The starting design is a 78-residue minibinder with three helices, set against an ASCH domain-containing protein from an unclassified Caudoviricetes virus. Its third helix makes most of the contact, with the first two helping at the edges.

Target: MSKYRTVHTLKTLAPFYYAVMGGEKTFEIRKNDRQFQKGDLLVLDLYEPDAQTKNSVIRPVSIYCEVTWVLAGGQFGIEPGYAGLAIRNLVLQEFNELRGPF

Starting binder: MESKREQVLKLLKKALKILKKNAGGPISKKDLSEAAKLTSEAADIFFDEGDKDDIEIRWGLSAAFTYIYLKLRRRKKQ

The structures and binding effects here are all computed estimates that would need testing at the bench.

On the binder's third helix, Trp59 lies against the target's Tyr64, Leu90 and Val91, while Tyr67 and Leu70 meet target Phe95. The first helix reaches target Leu98, and Phe47 on the second touches target Val61. Each mutant is built from the best design so far, called the parent.

Changing serine 40 to leucine, serine 62 to leucine and lysine 71 to valine is predicted to weaken binding. The binder's Ser62 had hydrogen-bonded to the backbone of the target's own Ser62, a bond leucine's side chain cannot make. The other two positions contributed little contact. The mutant cannot be placed reliably, so the cause is uncertain.

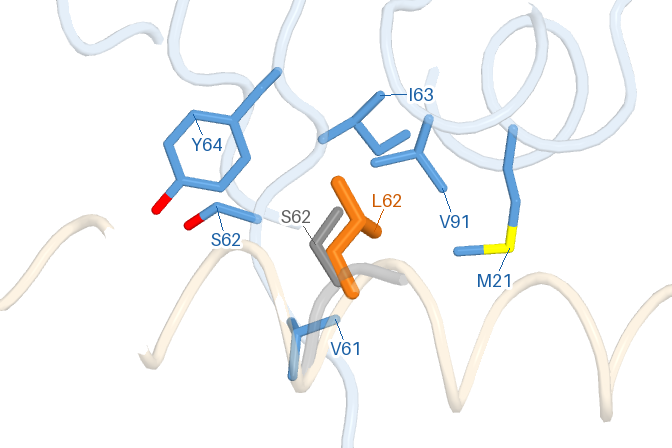
Serine 62 to leucine near target Ser62 and Tyr64, with the old side chain gray, the new one orange and target residues blue. These views use one predicted model apiece and draw its polar contacts as dashes; the text follows the consensus of the predictions, so the two can differ.

The binder with phenylalanine 65 to tyrosine and tyrosine 67 to phenylalanine is a stronger predicted hit and becomes the parent. Both rings are on the third helix. Tyr65 keeps target Val61 and adds Ile58, while Phe67 stays against target Phe95. Either the added hydroxyl or the removed one could be responsible.

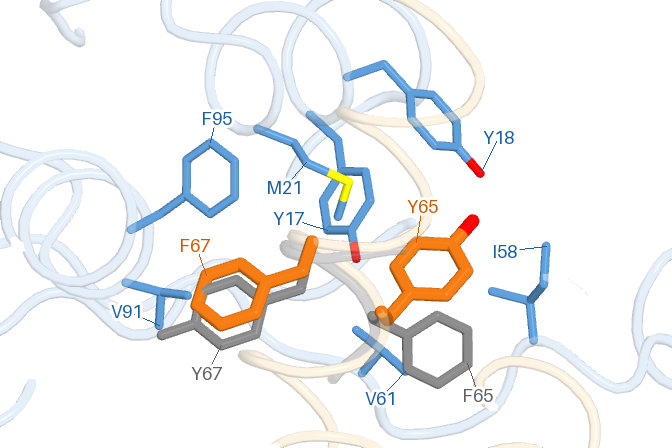
Phenylalanine 65 to tyrosine and tyrosine 67 to phenylalanine, with target Ile58, Val61 and Phe95.

With lysine 20 to arginine, tryptophan 59 to phenylalanine and tyrosine 65 to histidine, the binder appears in the model to underperform the parent. Each new side chain gains contacts, but the binder shifts. Its Thr66 leaves target Val91, and Leu70 and Lys71 leave target Phe95. Those losses may outweigh the gains, which include a salt bridge to target Arg59.

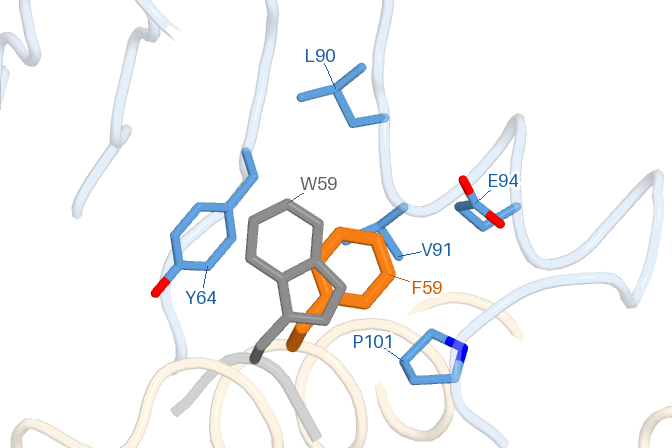
Tryptophan 59 to phenylalanine beside target Tyr64, Leu90 and Val91.

Mutating phenylalanine 47 to tyrosine and alanine 63 to aspartate sharply weakens predicted binding and leaves no dependable pose. In the parent, Phe47 rests on target Pro60 and Ala63 grazes target Val91. Both mutations bring polar groups to greasy surfaces, and burying aspartate's charge could be especially costly.

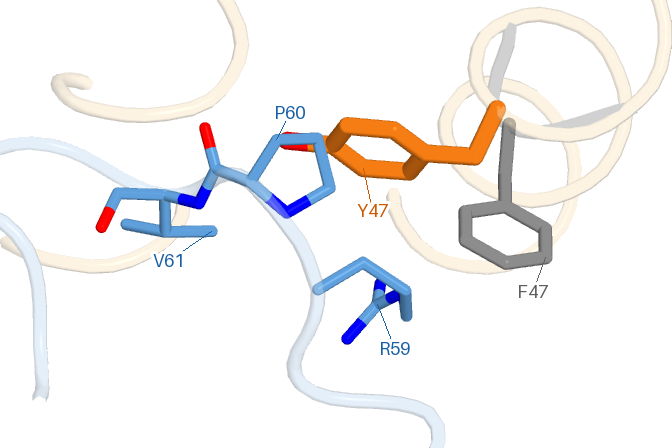
Phenylalanine 47 to tyrosine near target Pro60, overlaid on the parent's pose.

Combining phenylalanine 47 to isoleucine, tryptophan 59 to phenylalanine and tyrosine 65 to phenylalanine gives a far weaker predicted hit. Its position on the target is unresolved. All three side chains stay hydrophobic but get smaller, which suggests that shape matters as well as greasiness.

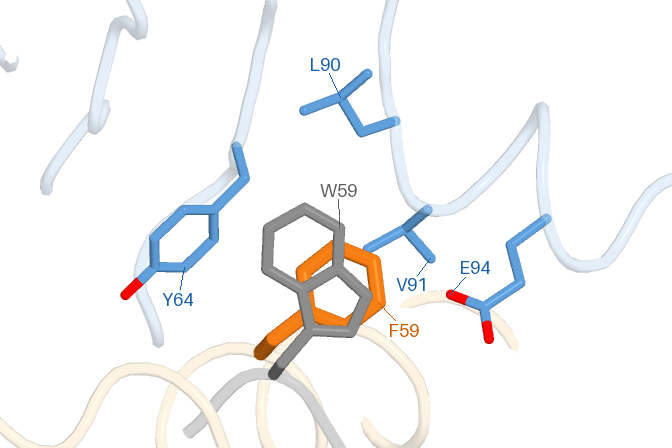
Tryptophan 59 to phenylalanine, with target Tyr64, Leu90, Val91 and Glu94.

With arginine 58 to methionine and tyrosine 65 to methionine, the binder is expected to underperform the parent. Position 58 trades a hydrogen bond to target Ser62 for contact with Tyr64. Met65 keeps target Val61 but loses Ile58, perhaps because a flexible chain covers this loop less well than a ring.

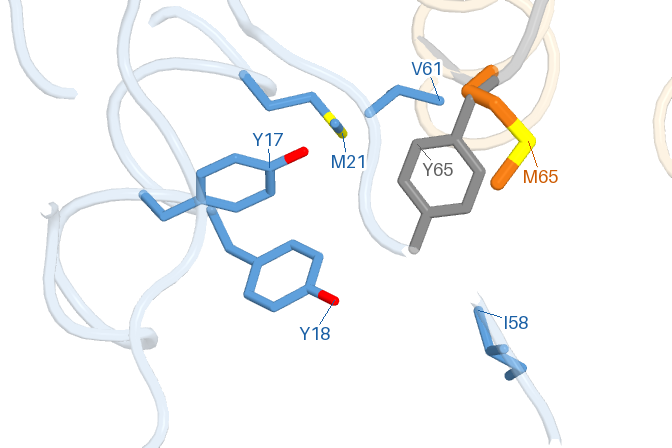
Tyrosine 65 to methionine near target Ile58 and Val61.

Changing alanine 23 to lysine and leucine 70 to asparagine strengthens predicted binding, and both carry forward. Asn70 gives up leucine's contacts with target Gly22 and Phe95 but hydrogen-bonds to the backbone of Met21. Lys23, on the first helix, only brushes target Leu98, making the new bond the more visible explanation, though neither mutation is tested alone.

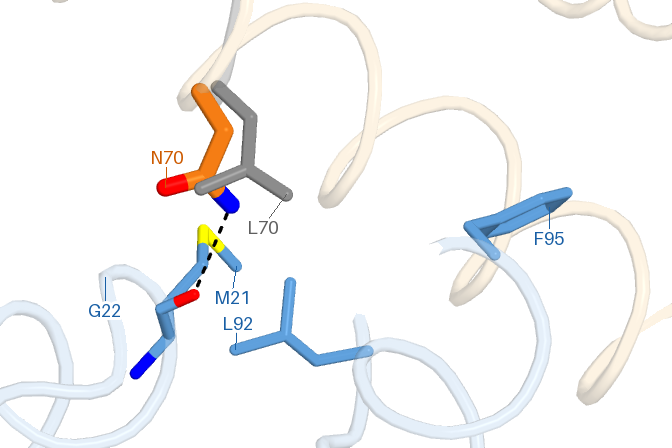
Leucine 70 to asparagine beside target Met21 and Gly22.

The mutant with phenylalanine 47 to leucine, asparagine 70 to lysine and arginine 73 to lysine is a much weaker hit in the model. Leu47 loses target Pro60. Lys70 bonds to the backbone of target Gly22 in place of Met21, and Lys73 keeps neither arginine's bond to Gly22 nor its salt bridge to Glu24. Losing two separate footholds plausibly explains the drop.

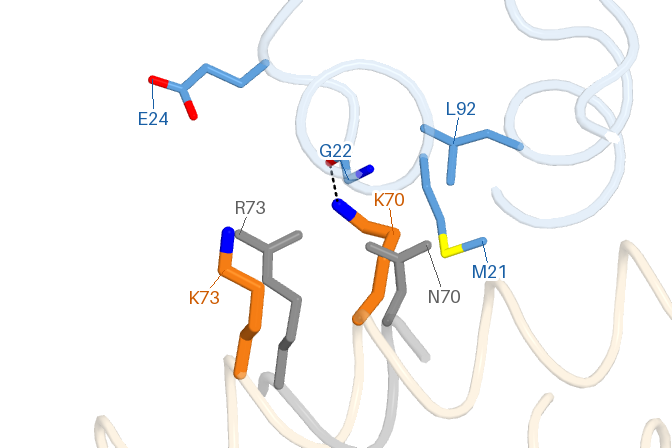
Asparagine 70 to lysine and arginine 73 to lysine, with target Met21, Gly22 and Glu24.

With lysine 20 to serine, lysine 23 to arginine and phenylalanine 67 to valine, the binder looks set to fall far short of the parent in predicted binding. Ser20 loses target Leu98, probably because it lacks lysine's long hydrocarbon stem. Arg23 moves to target Arg99 and Gly100, gaining a backbone bond but approaching a like charge. Val67 still meets target Phe95.

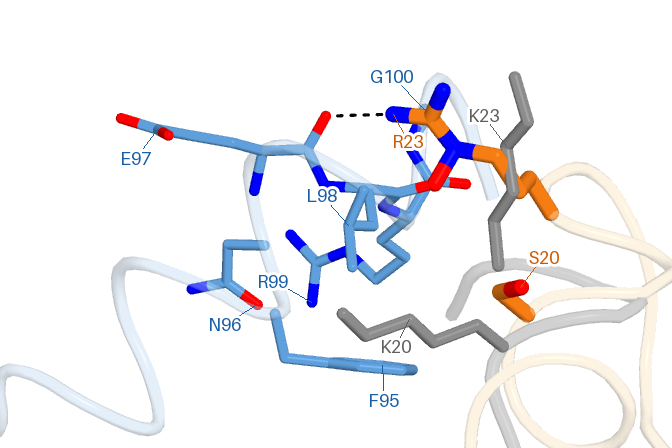
Lysine 20 to serine and lysine 23 to arginine near target Leu98, Arg99 and Gly100.

Mutating lysine 23 to phenylalanine, phenylalanine 47 to histidine and serine 62 to alanine greatly weakens computed binding. No trustworthy pose emerges. Alanine lacks the hydroxyl that bonded to the target backbone, and histidine is a more polar partner for target Pro60, so there is more than one suspect.

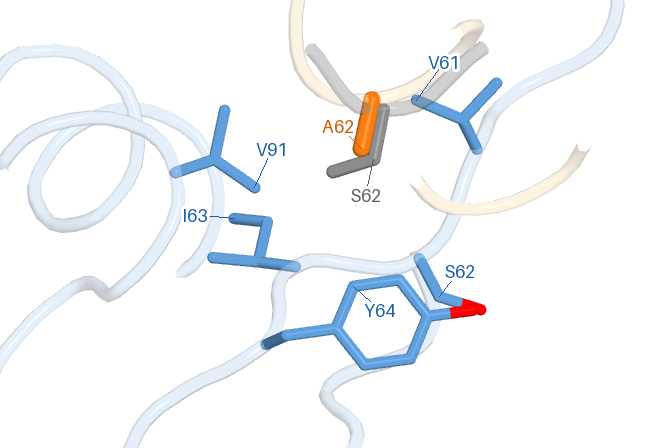
Serine 62 to alanine beside target Ser62 and Tyr64.

The binder with serine 40 to aspartate, phenylalanine 67 to alanine and leucine 72 to asparagine is a stronger predicted hit and takes over as parent. Ala67 still touches target Phe95, so a ring seems unnecessary there. Asp40, on the second helix, only skims target Arg59, although their opposite charges may help, and Asn72 has no lasting contact. The contacts alone don't explain the gain.

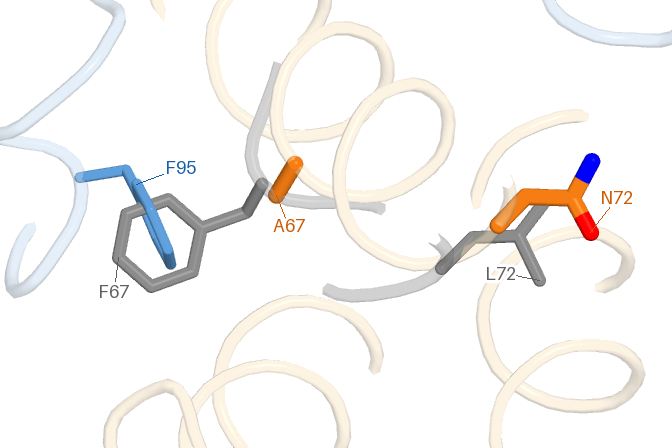
Phenylalanine 67 to alanine and leucine 72 to asparagine, with target Phe95.

With leucine 19 to alanine, alanine 63 to valine and arginine 73 to lysine, the binder is predicted to outbind the parent, and all three are kept. The pose shifts, with Val63 meeting target Val91 where alanine had met Phe95, and the binder's Trp59 gaining a hydrogen bond to target Glu94. Ala19 remains marginal. This time Lys73 holds the salt bridge to target Glu24, so lysine's fit there seems to depend on its surroundings.

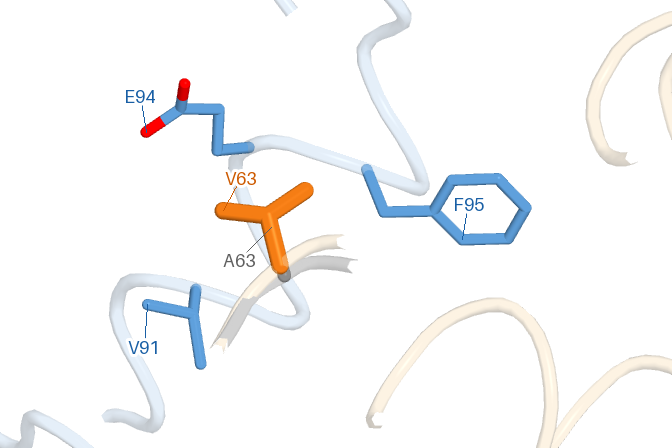
Alanine 63 to valine near target Val91, Glu94 and Phe95.

Changing glycine 24 to lysine, arginine 58 to leucine and lysine 71 to leucine strengthens modelled binding, making this the parent. Lys24 reaches target Leu98, and Leu71 offers target Phe95 an uncharged, greasy partner. Leu58 drops the bond to target Ser62 and only grazes Tyr64. The first helix seems to settle in, as Ala19 and Lys23 engage target Phe95 and Lys23 bonds to the backbone of Asn96.

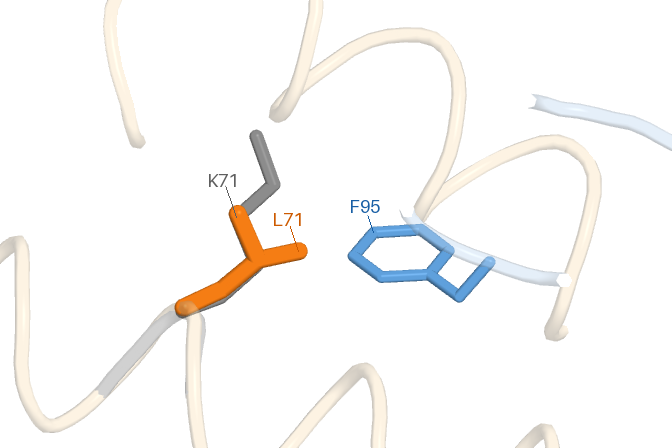
Lysine 71 to leucine beside target Phe95.

The mutant with lysine 23 to alanine, aspartate 40 to serine and alanine 67 to tyrosine is a far weaker predicted hit. Ala23 keeps only target Leu98, and Ser40 loses its faint contact with target Arg59. Tyr67 adds target Val91, but its bulk may displace neighbors: the binder's Ala19 leaves Phe95, and Trp59 loses its bond to Glu94.

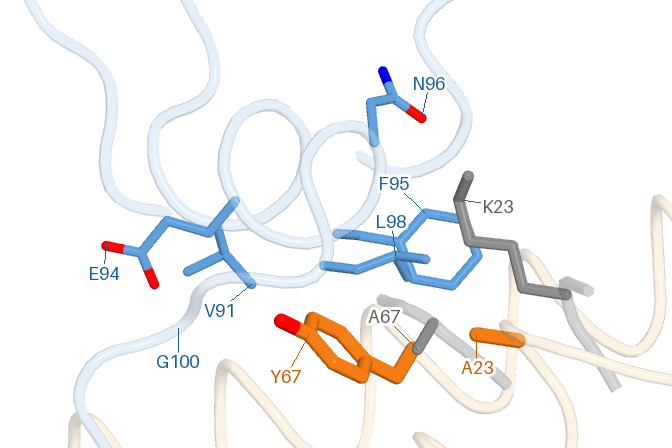
Lysine 23 to alanine and alanine 67 to tyrosine, with target Val91, Phe95, Asn96 and Leu98.

With lysine 23 to alanine and tryptophan 59 to phenylalanine, the binder appears to underperform the parent in the prediction. Phe59 covers the same hydrophobic patch but has no ring NH to donate to target Glu94. Ala23 loses the bond to target Asn96, and either loss could matter.

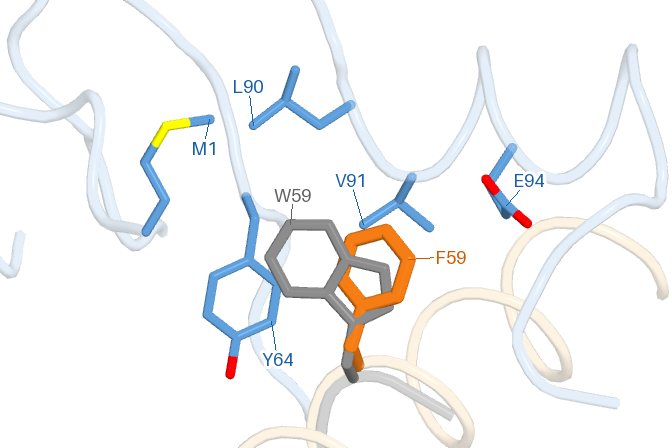
Tryptophan 59 to phenylalanine near target Tyr64, Val91 and Glu94.

Mutating serine 62 to valine and valine 63 to tryptophan severely weakens predicted binding, with no convincing placement on the target. In the parent, both residues sit against target Val91. Valine removes serine's hydroxyl, and tryptophan may simply be too large for the space.

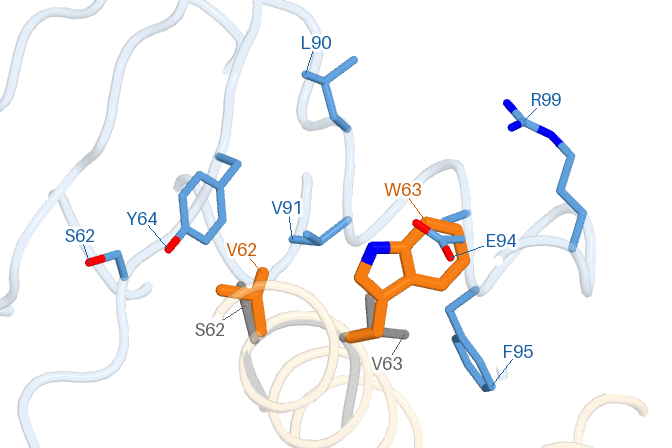
Serine 62 to valine and valine 63 to tryptophan near target Ser62 and Val91, overlaid on the parent's pose.

The best design is therefore the parent that gained Lys24, Leu58 and Leu71. Its interface is confidently modelled, and it is predicted to bind far better than the start.

Final binder: MESKREQVLKLLKKALKIAKKNKKGPISKKDLSEAAKLTDEAADIFFDEGDKDDIEILWGLSVAYTAIYNLNKRRKKQ

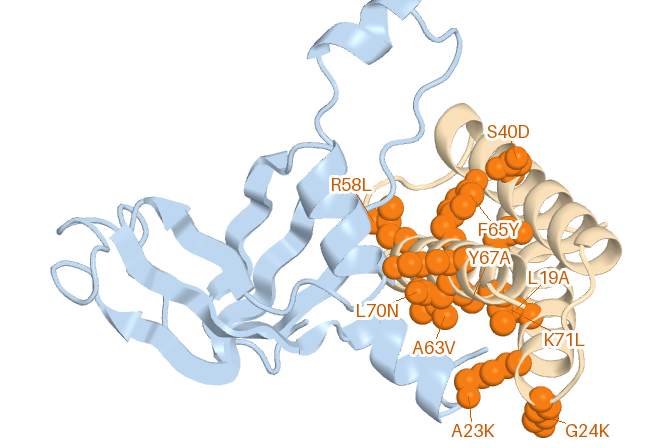
The final complex, with the target pale blue, the binder pale orange and side chains that differ from the start as orange spheres.

Mutations always came in groups, so the preferences at single positions are inferences. The predictions favor a hydrophobic center on the third helix: Trp59 over target Tyr64, Leu90 and Val91, a modest Val63 beside Val91, and Ala67 and Leu71 against Phe95. They also favor Phe47 on target Pro60 and Tyr65 on Val61. Thr66 and Tyr69, never varied, cover target Met21.

Around that center, the favored polar contacts are Ser62 and Asn70 to the target backbone, Trp59 to target Glu94, and a positive residue at 73 facing target Glu24. On the first helix, lysines at 20, 23 and 24 lay their long stems against target Leu98. The predictions argue against charge or great bulk at 63, and against replacing Phe47, Trp59 or Ser62, since every mutant that changed one of those three fell behind its parent.